# Recognition of a GNAT Acetyltransferase by a Helical Minibinder

The target is a GNAT family N-acetyltransferase from a Rhodospirillaceae bacterium. The sequence used here may represent one domain of the protein.

Target sequence: MNTALQTLETERLILRPFVAADLAALTPIYGDAAVMAIRKLGVQTPAQTELELVAIIDHWARHGFGLWAVLDRRGGALLGECGLRYRAPVQAEDSEIEISYGLATAAWGRGLATEASLAAMAHGFDVIGLTEIVAVAKASNQASHWVMEKLGMHLAETWGRDGLGRVKYIVNAEEFKKPAMRKTIHEAL

Starting sequence of the 63-residue minibinder: NEDEEDVTEEERKEAIKELKKILKKLRKGKTEETEKEFASVSERAKKVLTEEEYYKILFKFAQ

Here is the predicted structure of the unmutated complex.
Amino acid sequence: MNTALQTLETERLILRPFVAADLAALTPIYGDAAVMAIRKLGVQTPAQTELELVAIIDHWARHGFGLWAVLDRRGGALLGECGLRYRAPVQAEDSEIEISYGLATAAWGRGLATEASLAAMAHGFDVIGLTEIVAVAKASNQASHWVMEKLGMHLAETWGRDGLGRVKYIVNAEEFKKPAMRKTIHEAL
Amino acid sequence: NEDEEDVTEEERKEAIKELKKILKKLRKGKTEETEKEFASVSERAKKVLTEEEYYKILFKFAQ
Repeated sequence: MNTALQTLETERLILRPFVAADLAALTPIYGDAAVMAIRKLGVQTPAQTELELVAIIDHWARHGFGLWAVLDRRGGALLGECGLRYRAPVQAEDSEIEISYGLATAAWGRGLATEASLAAMAHGFDVIGLTEIVAVAKASNQASHWVMEKLGMHLAETWGRDGLGRVKYIVNAEEFKKPAMRKTIHEAL
Repeated sequence: NEDEEDVTEEERKEAIKELKKILKKLRKGKTEETEKEFASVSERAKKVLTEEEYYKILFKFAQ
């Protein structure tokens, strides 16, 4: 896999495929209770982080896209992850493709999750040729809902009850390529 | 005596086999049980394999 061909640059970030050497920097991020509080994975031990990084790299090898390592443009520090993955990666050809992100707390409140996600989605639609991208979040996770709306996604499905529910947001390539959305992407990248 | 660490080639080969086996199992589906099994297998493999060997196998196998 040629990481140079899959590297994305934005105003403040570099997104590149994960490599094995990223384990040391990823471990404290996945072990951070604040970062992992709302994530399905939860706080990860070092061994669990190894498994997650193996899965991330495997997805890249099998499909030619995946979760990017999100680096600060000004020093190369790993800020977390952002990218695209099959929701059922073992049975990929019929599975929905989701946008996902998780950044270290130092990166919060600066619009970086949106900036990274716009770059990842543009690559998915324009380079990979994806037709549709979804995101699933807890109904109670308002911050994620706001990010998904900023990505041009719209609510497609809800399920569950009384704060235990989940929501699915969706966007197709045509919607994402509308002139208003392309201007937003250009300004962010 | 060539190696005072007592790690034999047979032990090294068995550790590699165990590691590949649990990784294959995990690719089919991760459960609490298989995750705990991985932690145990990983701990044993790190005592037998060099760090470089361990991570090369771990990440190359996943590809």

The site is a helical surface of the target. It combines the nonpolar Ala20, Leu23, Ala47, Leu51, Val54 and Ile57 with the polar Gln48, the acidic Glu50, Glu52 and Asp58, and the basic Arg62.

All structures and binding effects described here are computed rather than measured, and may be mistaken. Each candidate is compared with the parent sequence, the highest-ranked design up to that point. The first parent is the starting design, which cannot be placed reliably on the target.

## 1. Candidate E51T

With E51T, in the binder's third helix, the design ranks better. The complex can now be modelled with confidence, although Thr51 itself makes no lasting contact with the target. Contacts therefore do not explain the gain, but removing a negative charge may ease the approach to an acidic surface. This candidate becomes the parent sequence.

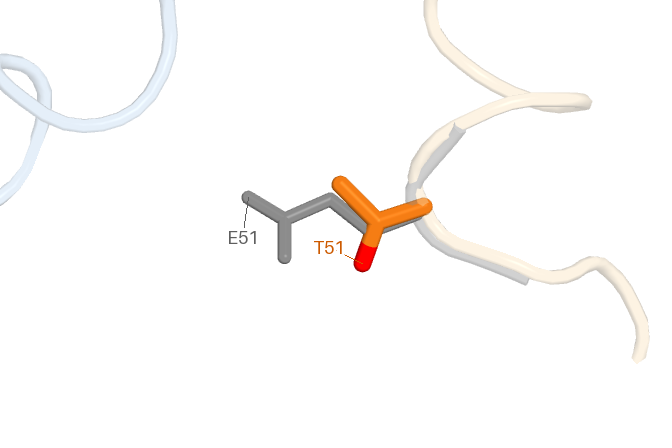
E51T, with the old binder laid onto the new pose, has the old side chain in gray and the new in orange, while target residues, blue in these close-ups, are too distant to appear. The close-ups each come from a single predicted structure, whose polar contacts are dashed; the text goes by what most predictions agree on, which may be fewer bonds.

## 2. Candidate L26I and E35H

Combining L26I in the first helix with E35H in the second leaves the ranking essentially unchanged. Ile26 rests against the target's Leu51 as leucine does, and His35 preserves the glutamate's hydrogen bond and packing with the target's Gln48. Elsewhere, binder Ala62 gains contact with target Asp58, while binder Ser42 loses its hydrogen bond to target Glu50. The new side chains appear to do the same jobs as the old, and the parent is retained.

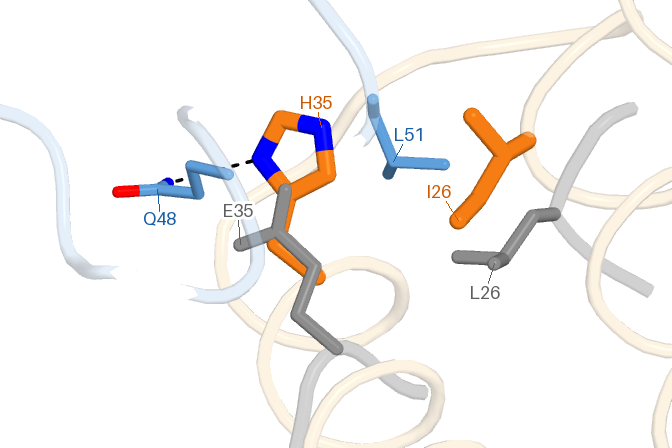
L26I and E35H are shown with target residues Gln48 and Leu51.

## 3. Candidate Y54V and L58V

The third-helix substitutions Y54V and L58V are predicted to make binding far weaker. In the parent, Tyr54 lies against the target's Glu50 and hydrogen bonds to it, while Leu58 covers the target's Glu50 and Val54. Valine is shorter than either and has no polar group, so both positions may fall short of their partners. No reliable complex emerges, and the pair is discarded.

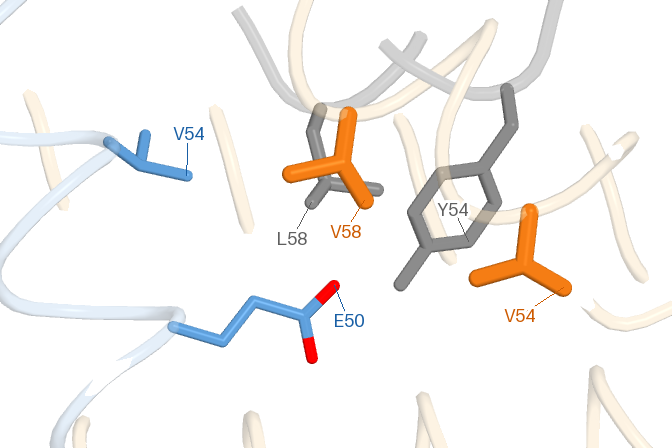
Y54V and L58V are shown with target residues Glu50 and Val54.

## 4. Candidate K30L and Y55F

A candidate bearing K30L and Y55F underperforms in silico. The parent's Lys30, in a loop, forms a salt bridge with the target's Glu52. Its Tyr55, in the third helix, touches the target's Ala20, Glu50 and Val54 and hydrogen bonds to Glu50. Leucine removes the charge and phenylalanine the hydroxyl, so either could account for the now uncertain placement. Neither is kept.

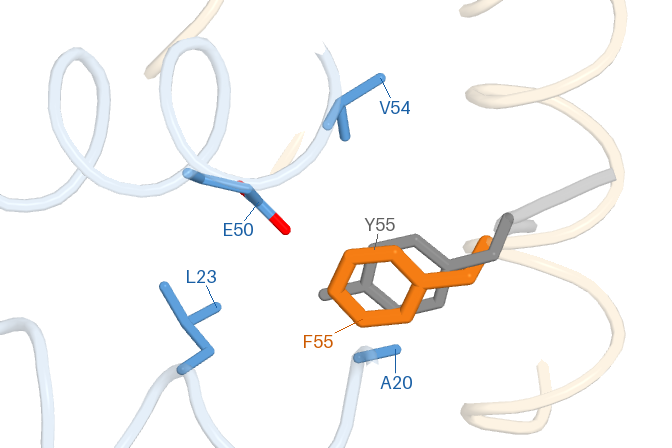
Y55F is shown with target residues Ala20, Leu23, Glu50 and Val54.

## 5. Candidate K30E and A62I

K30E together with A62I is expected to give a much weaker binder. Glutamate puts a negative charge where Lys30 pairs with the target's Glu52, plausibly turning attraction into repulsion. Isoleucine adds bulk near the end of the third helix, where Ala62 only grazes the target's Val54. The binding mode is unresolved and the two effects cannot be separated. The parent stands.

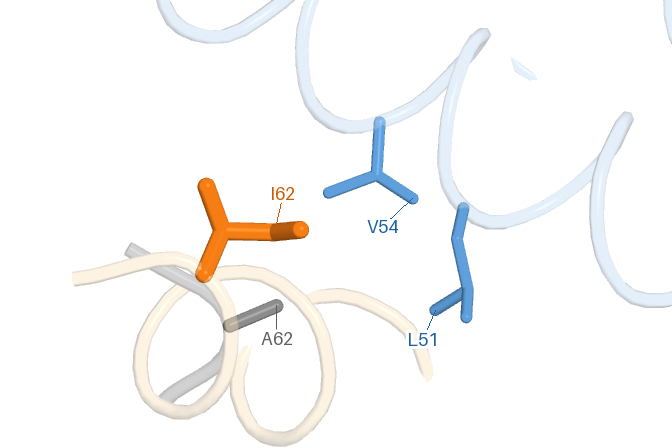
A62I is shown with target residues Leu51 and Val54.

## 6. Candidate Y55I

On its own, Y55I ranks worse. Isoleucine cannot reproduce the hydrogen bond from Tyr55 to the target's Glu50, and it presents a different shape to the target's Ala20 and Val54. In this parent those differences seem to matter, as the binder no longer settles into a dependable position. Tyr55 stays.

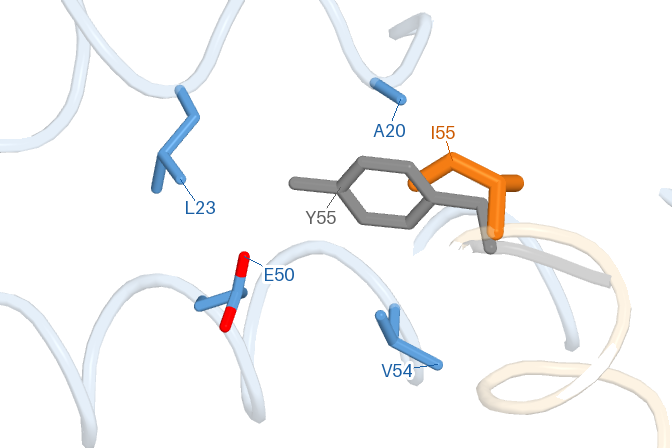
Y55I, laid onto the earlier design's pose, is shown with target residues Ala20, Leu23, Glu50 and Val54.

## 7. Candidate K30R and F59L

With K30R and F59L, the design is predicted to bind more tightly. Arg30 keeps the salt bridge to the target's Glu52 and also lies against the target's Leu51, showing how a long basic side chain can serve a charged and a nonpolar neighbor at once. In the third helix, Leu59 takes over the phenylalanine's contacts with the target's Val54 and Ile57. Either substitution may contribute, and both enter the parent sequence.

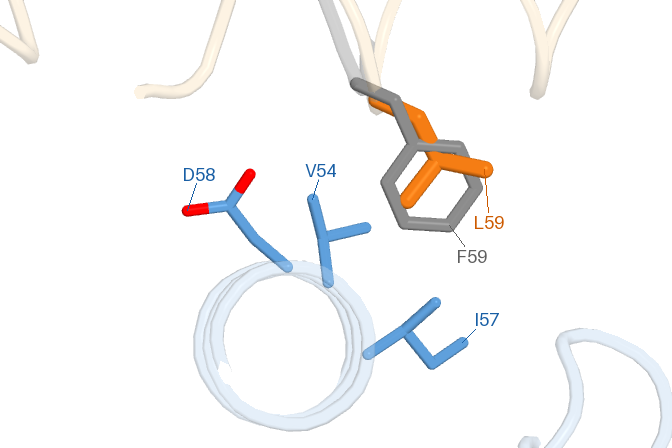
F59L is shown with target residues Val54, Ile57 and Asp58.

## 8. Candidate S42Y and Y55I

Pairing S42Y with Y55I ranks far worse. Ser42, in the second helix, and Tyr55 both hydrogen bond to the target's Glu50 in the parent. Isoleucine gives up that interaction, and a tyrosine at position 42 may be too large to bond from where serine sits. The model finds no convincing arrangement, and the pair is dropped.

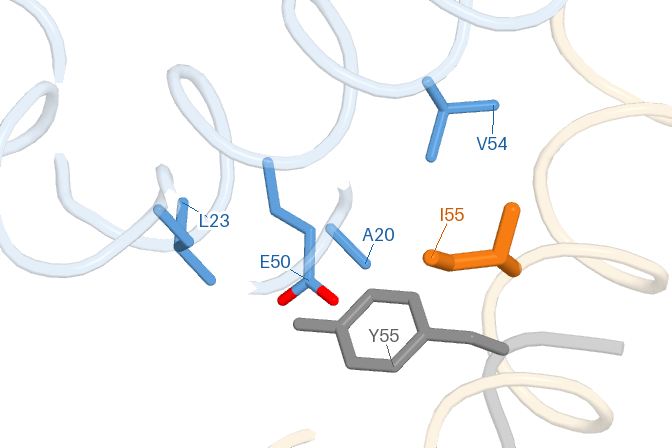
Y55I is shown with target residues Ala20, Leu23, Glu50 and Val54.

## 9. Candidate Y54R and Y55I

The combination of Y54R and Y55I outperforms the parent in silico. Arg54 forms a salt bridge with the target's Glu50 in place of the tyrosine's hydrogen bond and packing. Ile55 no longer engages Glu50 and sits against the target's Ala20 and Val54. Binder Lys46 loses its own salt bridge to Glu50, but binder Phe38, Thr51 and Leu59 gain contacts with target Glu50, Leu23 and Asp58, respectively.

Since Y55I alone ranks worse in an earlier parent, its effect appears to depend on context. Arginine may satisfy the carboxylate well enough to free position 55 for a purely nonpolar role, although Y54R is not tested alone. Both substitutions are carried forward.

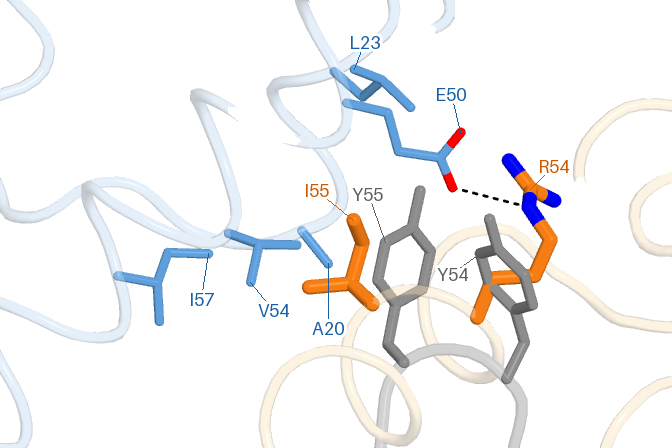
Y54R and Y55I are shown with target residues Ala20, Leu23, Glu50, Val54 and Ile57.

## 10. Candidate A62L

A62L is expected to yield a weaker binder. The parent's Ala62 has no persistent partner, whereas Leu62 makes a backbone hydrogen bond with the target's Arg62. The added contact does not explain the decline, though the larger side chain finds no packing to offset its bulk. Alanine is retained.

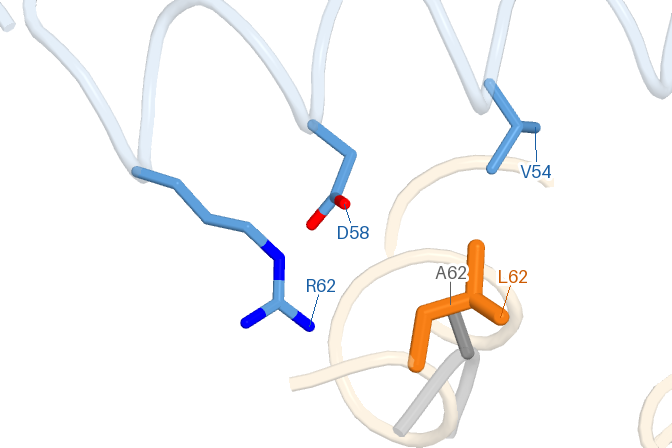
A62L is shown with target residues Val54, Asp58 and Arg62.

## 11. Candidate R30N

The loop substitution R30N underperforms by a wide margin in silico. Short, neutral asparagine loses both the salt bridge to the target's Glu52 and the contact with the target's Leu51, and gains nothing stable in return. This single substitution suggests that reach and positive charge matter here, in line with the candidates carrying leucine or glutamate. Arg30 remains.

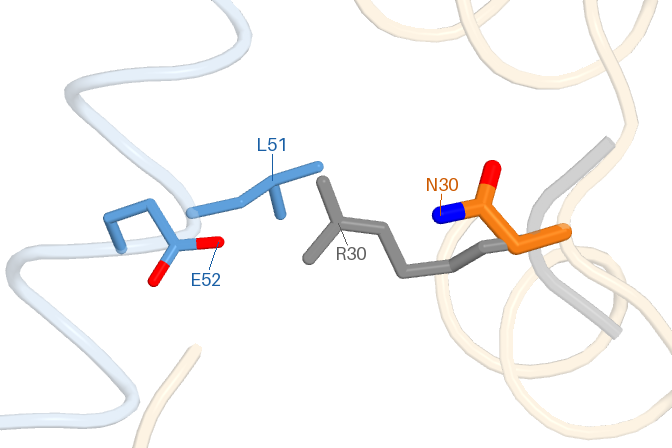
R30N is shown with target residues Leu51 and Glu52.

## 12. Candidate I55V and L59F

Together, I55V and L59F rank far worse. In the parent, Ile55 meets the target's Ala20 and Val54, and Leu59 spans the target's Val54, Ile57 and Asp58. Shrinking one side chain while enlarging the other may spoil the fit around Val54, but no trustworthy structure is available to show it. The parent is unchanged.

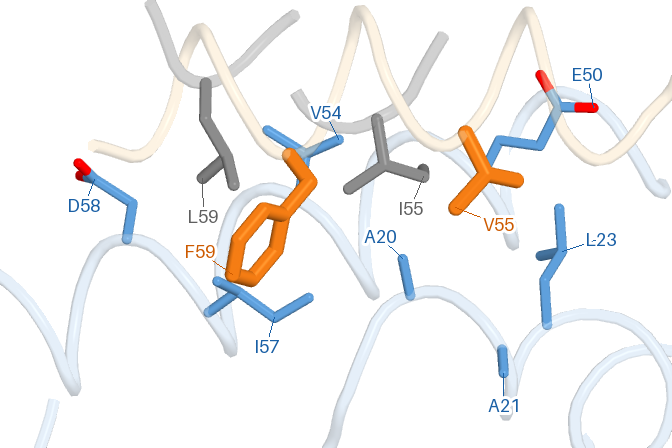
I55V and L59F are shown with target residues including Ala20, Val54, Ile57 and Asp58.

## 13. Candidate I55L

After I55L, the design is predicted to bind far more weakly. Leu55 still reaches the target's Ala20 but loses the target's Val54, and binder Leu58 loses contact with target Glu50. Leucine and isoleucine are isomers, so the position seems to read shape as well as size and hydrophobicity. Ile55 is kept.

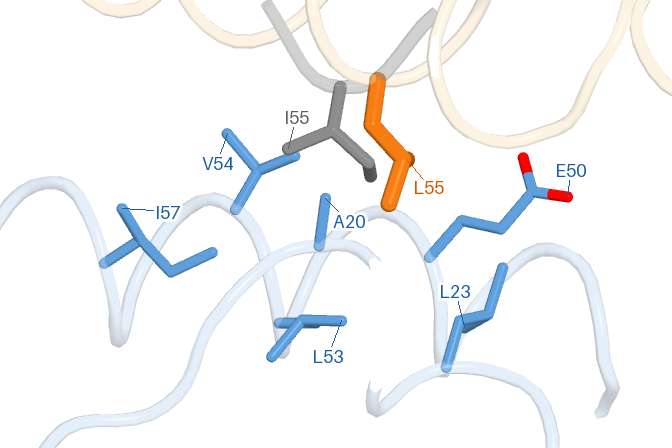
I55L is shown with target residues including Ala20, Glu50 and Val54.

## 14. Candidate L23A

L23A, in the binder's first helix, is expected to give a stronger binder. Neither leucine nor alanine holds a contact with the target from this position, yet the binder's terminal Gln63 now lies against the target's Asp58. The effect is presumably indirect, perhaps a small change in how the binder's helices sit together. This candidate becomes the parent sequence.

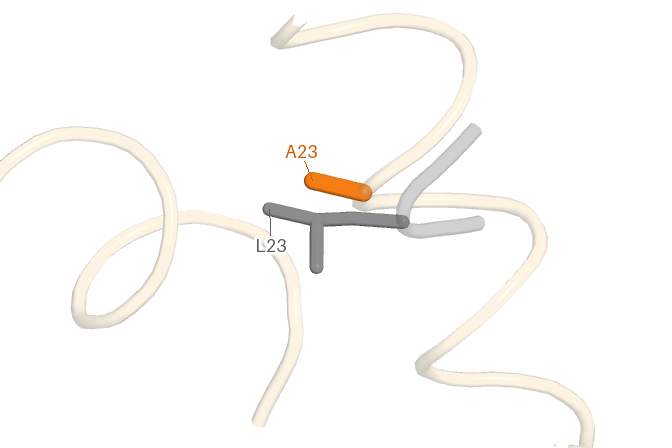
L23A is shown with no target residue close enough to be drawn.

## 15. Candidate L59F

Restoring phenylalanine through L59F ranks worse. The ring keeps the target's Ile57 and Asp58 and extends to the target's Ala61, but gives up Val54. Binder Thr51 also loses contact with target Ala20. The comparison isolates a preference for leucine in this parent, possibly because it seats the third helix more closely over Val54. Leu59 stays.

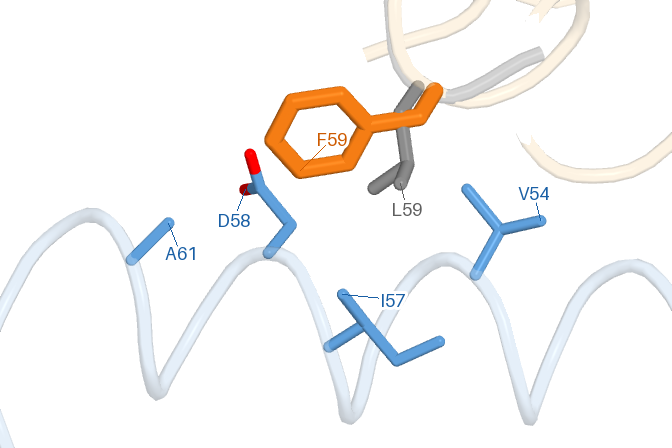
L59F is shown with target residues Val54, Ile57, Asp58 and Ala61.

## 16. Candidate E52Q

E52Q, in the third helix, performs about as well as the parent in silico. The binder's Glu52 just brushes the target's Ala20, and glutamine makes fuller contact with it. Neither that contact nor the loss of charge seems to count for much at this position, and the substitution is not adopted.

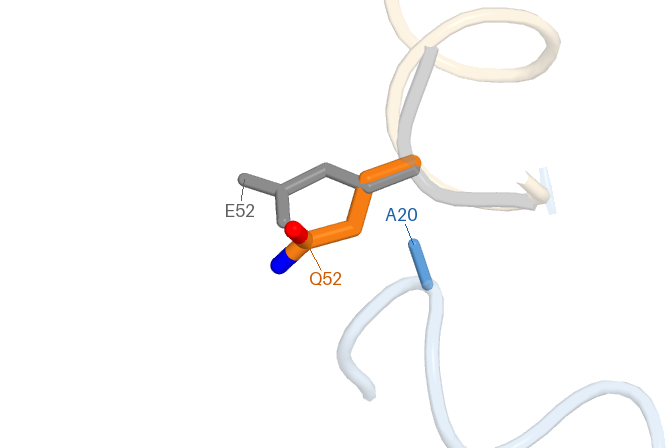
E52Q is shown with target residue Ala20.

## 17. Candidate R30Y and F38K

A design with R30Y and F38K is predicted to bind much more weakly. Tyrosine cannot form the salt bridge that Arg30 makes with the target's Glu52. In the second helix, lysine replaces a ring that covers the target's Ala47, Glu50 and Leu51. Either loss could explain why the binder has no well-defined placement, and the parent is retained.

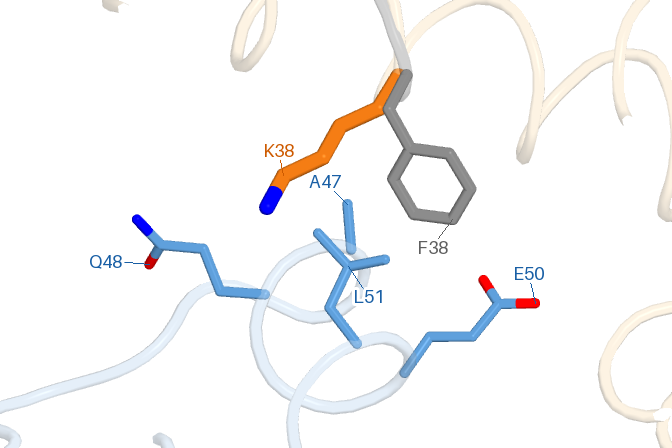
F38K, laid onto the earlier design's pose, is shown with target residues Ala47, Gln48, Glu50 and Leu51.

## The resulting design

Candidate 14 is the best overall, carrying L23A, K30R, E51T, Y54R, Y55I and F59L. It ranks far better than the starting design, and its interface is predicted with confidence.

Final sequence: NEDEEDVTEEERKEAIKELKKIAKKLRKGRTEETEKEFASVSERAKKVLTTEERIKILLKFAQ

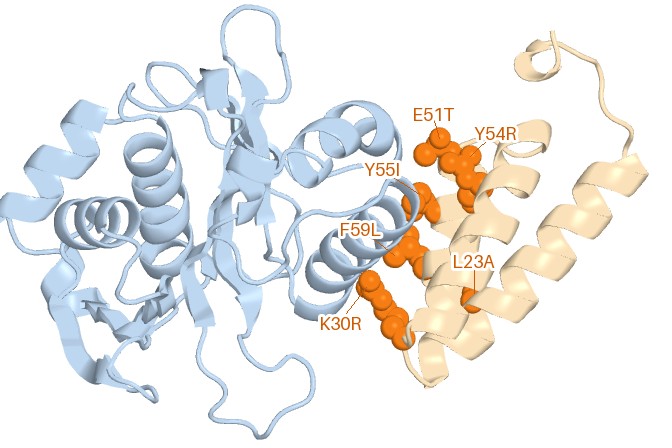
The final complex is shown with the target in pale blue, the binder in pale orange and the side chains that differ from the start as orange spheres.

## What the target asks of a binder

The predictions favor nonpolar coverage of the target's Leu51 and Val54, with basic side chains meeting the neighboring glutamates. Binder Arg30 pairs with target Glu52 and joins binder Leu26 and Phe38 around target Leu51. Binder Arg54 pairs with target Glu50, which also accepts a hydrogen bond from binder Ser42.

Along the third helix, the favored side chains are aliphatic and specific in shape: Ile55, accompanied by Arg54, and Leu58 and Leu59 all meet the target's Val54. At the margins, binder Thr51 contacts target Ala20 and Leu23, binder Glu35 hydrogen bonds to target Gln48, and binder Gln63 touches target Asp58 and hydrogen bonds to target Arg62. Alanine is preferred to leucine at binder positions 23 and 62, while Ile26 with His35, or Gln52, is tolerated.

Single substitutions argue against asparagine at binder position 30, leucine at 55, phenylalanine at 59 and a return to glutamate at 51. Every candidate lacking a positive charge at position 30 ranks worse. Lysine at 38, tyrosine at 42 and valine at 54, 55 or 58 are also suspect, although each is tested only alongside another substitution.